The target was a type II toxin-antitoxin system RatA family toxin.

Target sequence: MHRHAETRSLPYSPKQMFDLVADIGRYPEFLPWCLAARVTGRENGVLLADVVVGKGLFRETFHSRVTLSGGGAWDSAGAMEGEGEGAEAKAGEDKDRAPPRIDVEYIRGPMREMANHWVFHPVDSGTEIDFLVEFNFHSRVLDALIGTVFDHVVTHMVDAFETRADVLYGAGAEAD

Starting minibinder sequence: GKEEEKRIKELYKMVKDKVLGDPDVEVTFDENGNPHASEDIPEFKEFLELFEKHLPESFKFFKTFFQIFYAILNP

A model of the two together, with the target as the first chain:
């Protein structure tokens, strides 16, 4: 099992960053080698997504289940207001609201296992994002070879999300 | 076998240094996805030949990954 975890601090709100990552259909606009991406199903905070990654004639399609939960663009459905506690809702029960998060699990793809996780923590200066990806290939040789370069690939992809955030939410983006 | 797998891993360490780590070396990919270096690098040639010979299914997946990885490093 290969695992890459990193934390990034960005001056944008948790909702802004959550919405950026959740907008899967726009991934080809900025992610390296993402040729196509679409949401094929949606139910109760869960998306089904197809993402095509490749270069030239070589393409791989990843079929994923994407779970959207926590704060911003996704509230816990009725958990805060629709429960029997609503008659005596206590401020203490709502103050530890879970941060927005996006959890991606592969249904089908070229890897034996793959999952990735995003957690968007509110901080005074914006958002602190925890990113985690875990995966295996079907071969121990492939795992050994890919494990030595995997961090560079992931860091490059996370950098692309940061650059996209600057485009969408930075000072230049506010021009009309 | 295990001896060949160990050699493949050793050769890859040299490939990372001599091919991926050298900005003067370019890699191109033919119509079958086989990588070719712009310079004669014996370790790279041996790596590819040994990998394909002993682990052909794993080599097929490696070629796809290597194309993507190389392109990420050299946009």
């Amino acid at each position: 099992m290969h695992r890459h975890a990193e934390t990034r601090s960005l001056p944008y709100s948790p909702k802004q960053m959550f919405d950026l990552v959740a907008d899967i259909g726009r991934y080809p606009e900025f992610l390296p080698w993402c040729l196509a991406a679409r949401v094929t199903g949606r139910e109760n905070g869960v998306l089904l997504a197809d993402v095509v990654v490749g270069k030239g004639l070589f393409r791989e399609t990843f079929h994923s289940r994407v779970t959207l939960s926590g704060g911003g663009a996704w509230d816990s459905a009725g958990a805060m207001e629709g429960e029997g506690e609503g008659a005596e809702a206590k401020a203490g029960e709502d103050k530890d609201r879970a941060p927005p998060r996006i959890d991606v699990e592969y249904i089908r793809g070229p890897m034996r296992e793959m999952a990735n996780h995003w957690v968007f923590h509110p901080v005074d200066s914006g958002t602190e994002i925890d990113f985690l990806v875990e995966f295996n290939f079907h071969s121990r040789v492939l795992d050994a070879l890919i494990g030595t370069v995997f961090d560079h690939v992931v860091t490059h992809m996370v950098d692309a999300f940061e650059t996209r955030a600057d485009v969408l939410y930075g000072a230049g983006a506010e021009a009309d | 076998g295990k001896e060949e797998e160990k050699r493949i891993k050793e050769l890859y360490k040299m490939v990372k240094d001599k091919v991926l780590g050298d900005p003067d070396v370019e890699v191109t990919f033919d119509e079958n996805g086989n990588p070719h270096a712009s310079e004669d690098i014996p370790e790279f040639k041996e790596f590819l030949e040994l990998f394909e010979k002993h682990l052909p299914e794993s080599f097929k997946f490696f070629k796809t990954f290597f194309q993507i990885f190389y392109a990420i490093l050299n946009p």

Nothing was measured experimentally; all structures and binding effects were computational predictions.

## Design 1: L55N

Introduced into the starting binder, which served as the first reference, L55N produced a predicted loss in binding. L55, in the loop before helix 3, had rested against target V141, and the variant could not be placed reliably on the target. A polar amide was probably a poor partner for valine.

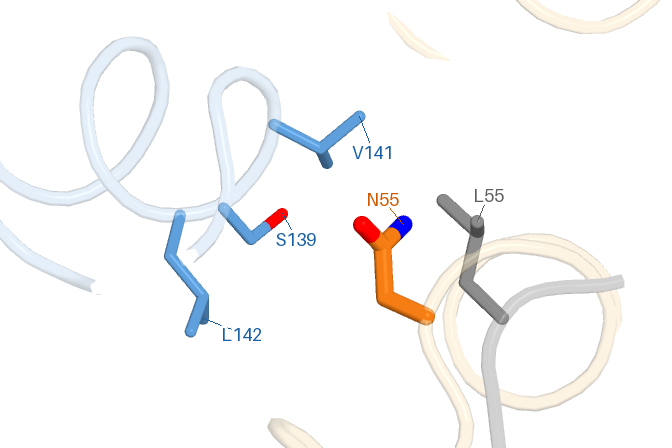
L55N overlaid on the reference pose near target S139, V141 and L142, with the old side chain in gray, the new one in orange and target residues in blue. Throughout, dashed lines are the polar contacts of just the one model drawn; the text counts only contacts that most of the models share.

## Design 2: L55M

The L55M variant was predicted to bind less tightly than the reference. Although methionine kept the position hydrophobic, the binding geometry was again uncertain. Together, the two substitutions suggested that leucine's branched shape mattered beside target V141, and L55 was retained.

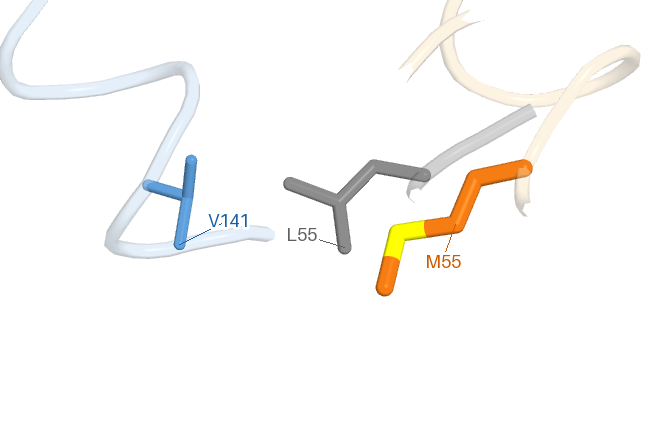
L55M beside target V141.

## Design 3: S58L/I72L

Under S58L/I72L, modelled binding was worse. Both positions lay in binder helix 3, where S58 had hydrogen-bonded to target S139 and touched L142, while I72 had met target W33, V153 and H156. A leucine side chain could not supply that hydrogen bond, but with two mutations and no dependable model of the complex, neither could be blamed alone.

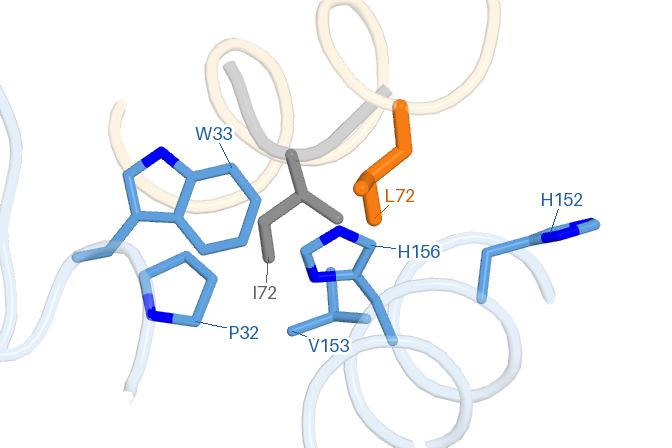
I72L among target P32, W33, H152, V153 and H156.

## Design 4: Q67L

Following Q67L, the binder was expected to bind about as strongly as before. Q67 in helix 3 had lain against target F58. Leucine kept that contact and reached target G54 and K55, but binder F65 lost touch with target I146. These changes may have offset each other, and the mutation was not carried forward.

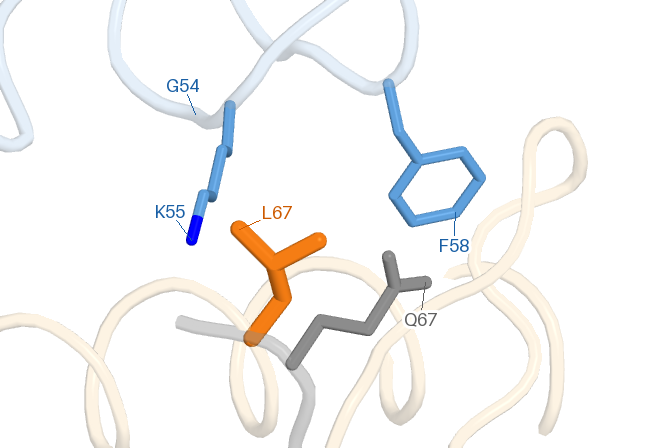
Q67L with target G54, K55 and F58.

## Design 5: Y12K/D30M

Introduced into the reference, Y12K/D30M produced a large loss in predicted binding, and no convincing bound arrangement emerged. Y12 in helix 1 had covered target L145, whereas D30 in strand 1 had made no persistent target contact. Placing a charge against a hydrophobic surface was the likelier cause, although an effect of D30M on the fold could not be excluded.

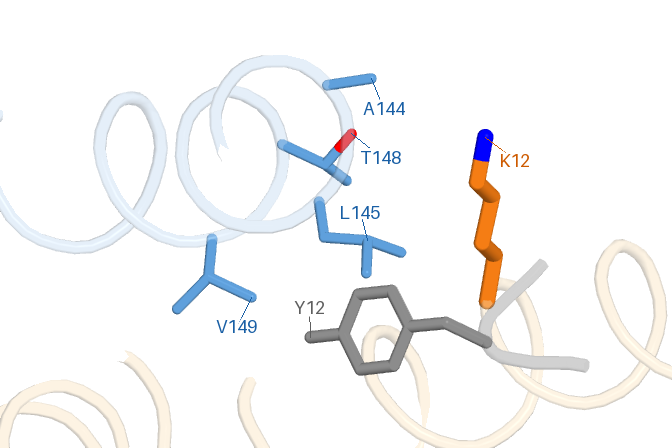
Y12K near target A144, L145, T148 and V149.

## Design 6: F61L/F62S

The F61L/F62S variant was computed to bind less tightly than the reference. In helix 3, F61 had contacted target L142 and F62 had contacted target L145; where their replacements would sit remained unresolved. Exchanging an aromatic ring for a small, polar serine plausibly weakened the hydrophobic packing, but that mutation was not tested alone.

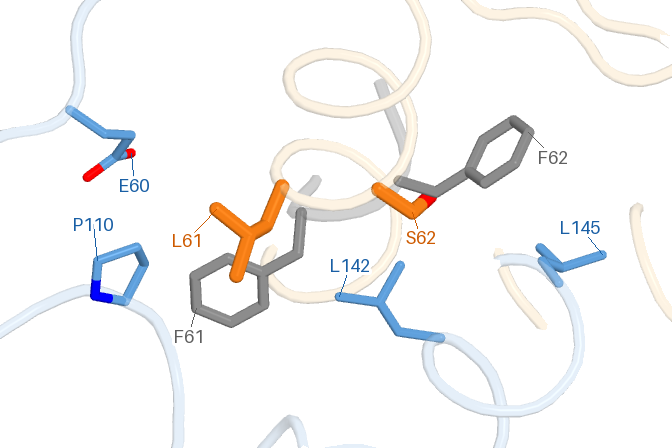
F61L/F62S with target E60, P110, L142 and L145.

## Design 7: Y12F

Under Y12F, predicted binding was far better. The ring in helix 1 kept its contact with target L145 and now reached V149 too. Elsewhere, binder K9, I68 and L73 gained contacts with target L145, F58 and H152, respectively.

The mutation removed only a hydroxyl group. Burying a hydroxyl without a hydrogen-bond partner is costly, so phenylalanine probably settled more readily against these nonpolar side chains. This design became the reference.

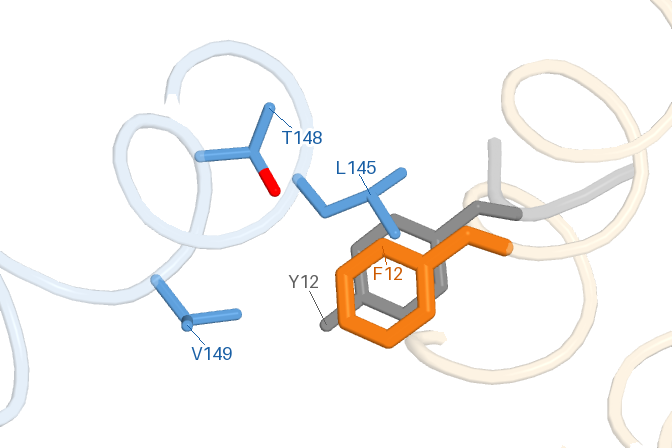
Y12F beside target L145, T148 and V149.

## Design 8: K9R/A71G

Following K9R/A71G, the binder was predicted to bind more weakly. In helix 1, R9 preserved the lysine's contacts with target A144 and L145. In helix 3, A71 had only grazed target W33, G54 and K55, and glycine made no lasting contact. Binder F61 gained target P110, but binder I68 lost target F58, and binder N74 lost its backbone hydrogen bond to target K55. Glycine may have loosened the end of the helix, though its effect was not isolated.

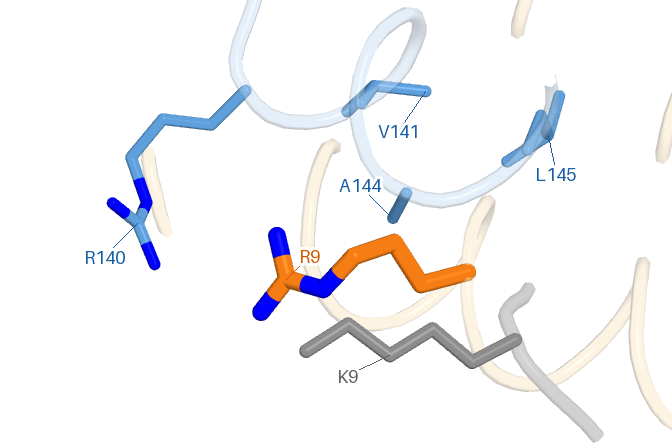
K9R near target R140, V141, A144 and L145.

## Design 9: I72Y

Introduced into the reference, I72Y produced a loss in computed binding. I72 had nestled among target W33, V153 and M157, whereas tyrosine touched H156 instead. The binder shifted: its F61 took over contacts with target P110 and F137 from F65, and its K16 left target V149. The ring apparently did not fit the site that had held isoleucine.

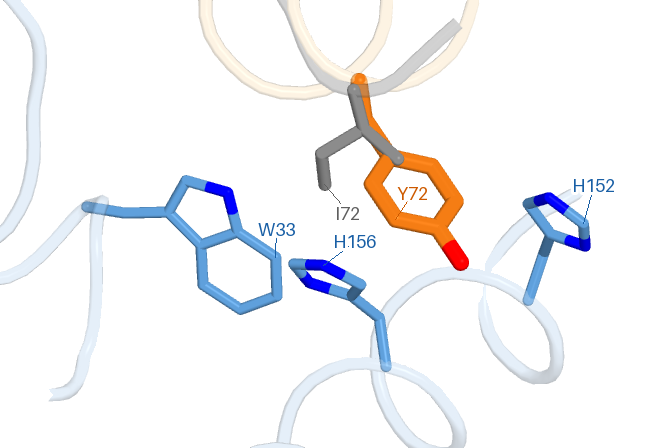
I72Y near target W33, H152 and H156, with the reference binder overlaid on the new pose.

## Design 10: G21F

The G21F variant was predicted to bind more tightly than the reference. G21 in helix 1 had made no consistent contact, but phenylalanine reached target V149 and H152. Binder L20 also gained target V149, and binder Y70 gained target K55. The wider hydrophobic surface, perhaps helped by removing a glycine from a helix, seemed to outweigh two losses: the hydrogen bond from binder K16 to target T148, and the contact of binder F65 with target I146. G21F joined Y12F in the reference.

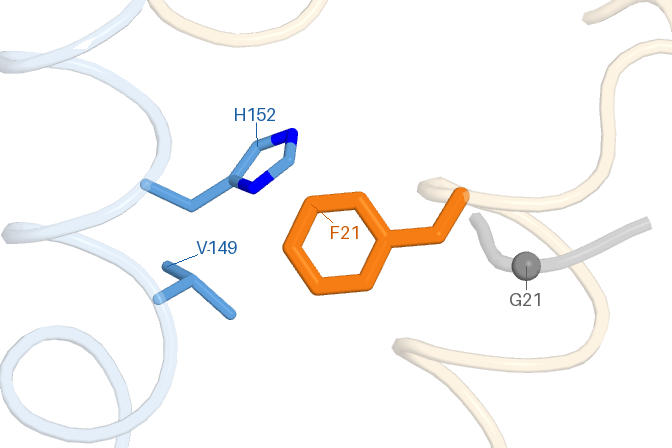
G21F beside target V149 and H152.

## Design 11: E5M

Under E5M, modelled binding was worse. Both side chains, early in helix 1, lay against target V141. Binder F65 gained target H138 and I146, while binder F62 lost target L145. The contacts offered no clear explanation, and glutamate was retained.

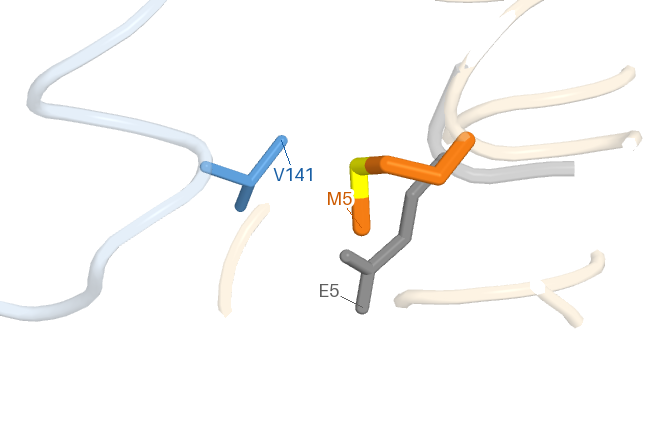
E5M next to target V141.

## Design 12: I72F

Following I72F, the binder was expected to bind far more weakly. Phenylalanine still touched target W33 and V153, but it lost M157 and leaned on H156 without the backbone hydrogen bond that I72 had made there. The binder moved, separating its L20 from target V149 and its F62 from target I146, although other contacts formed. As with tyrosine, a bulky ring at this position seemed to displace distant parts of the interface.

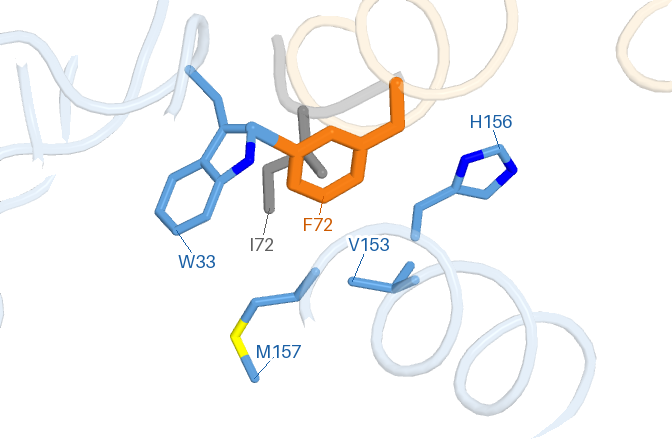
I72F among target W33, V153, H156 and M157.

## Design 13: I72Y with F21 present

Introduced into the reference that now carried F21, I72Y produced a predicted loss in binding. Tyrosine lay against target H152 and H156, giving up W33, V153, M157 and the backbone hydrogen bond. The binder shifted again, and its K9 and L20 lost target L145 and V149, respectively. The same outcome in two backgrounds supported a mismatch in shape. Size alone was an incomplete explanation, since the smaller phenylalanine had fared worse.

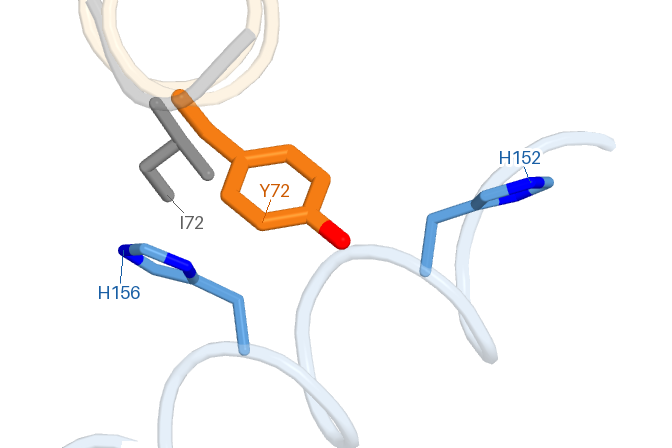
I72Y beside target H152 and H156, with the reference binder overlaid on the new pose.

## Design 14: E5F/P75V

The E5F/P75V variant was computed to bind less tightly than the reference. F5 kept the contact with target V141, while V75, at the binder's C terminus, kept target P32 and added W33 and K55. Among other changes, binder K9 lost target A144 and binder L73 lost target H152. The result was consistent with the preference for glutamate seen with E5M, although P75V could also have contributed.

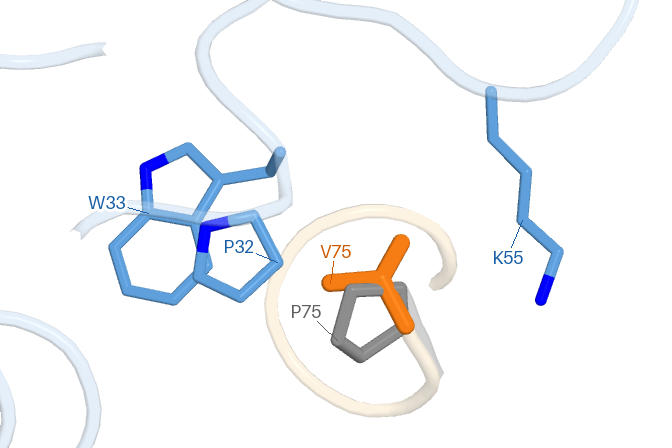
P75V near target P32, W33 and K55.

## Design 15: S58D/F61I

Under S58D/F61I, predicted binding was better. At the start of helix 3, D58 preserved the hydrogen bond to target S139 and added contact with L142. Binder I61 kept target L142 and exchanged H138 for F137. Binder K9 gained target V141, while binder F62 and F69 lost target I146 and F150, respectively.

Aspartate accepts hydrogen bonds and often stabilizes a helix's first turn, and isoleucine may have fitted more snugly between the target's nonpolar side chains. Neither mutation could be credited alone, and both were carried forward.

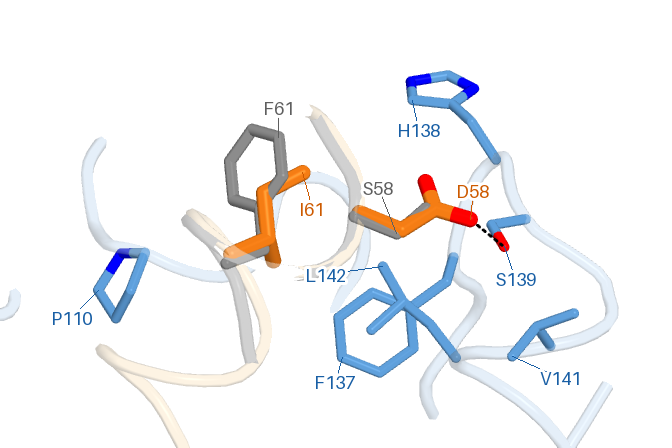
S58D/F61I with target P110, F137, H138, S139, V141 and L142.

## The resulting binder

The best design carried Y12F/G21F/S58D/F61I and was predicted to bind far better than the starting binder, through a confidently modelled interface.

Final sequence: GKEEEKRIKELFKMVKDKVLFDPDVEVTFDENGNPHASEDIPEFKEFLELFEKHLPEDFKIFKTFFQIFYAILNP

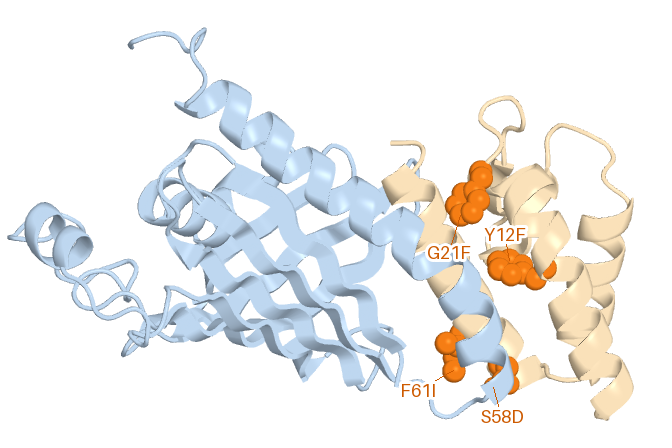
The whole final complex, with the target in pale blue, the binder in pale orange and side chains that differ from the start as orange spheres.

The predictions favored a binder that covered the target's hydrophobic helical surface, especially V141, L142, L145, V149 and V153, with well-fitting nonpolar side chains. On binder helix 1, this meant phenylalanine at positions 12 and 21. Binder F47, F51 and F62 also surrounded target L145, and leucine was preferred at binder position 55, against target V141.

On binder helix 3, the favored combination paired a hydrogen-bonding aspartate at 58, facing target S139, with isoleucine at 61. Binder F65, I68, F69 and L73 supplied further packing, though they were never varied. Position 72 was best served by isoleucine, set against target W33, V153 and M157.

The predictions disfavored aromatic rings at binder position 72, a hydroxyl on the ring at 12, asparagine or methionine at 55, and methionine in place of E5. Paired mutations argued more tentatively against lysine at 12, leucine at 58, serine at 62 and glycine at 71. Added hydrophobic bulk was favored where it reached uncovered target surface, as at position 21, and disfavored where it displaced an existing fit.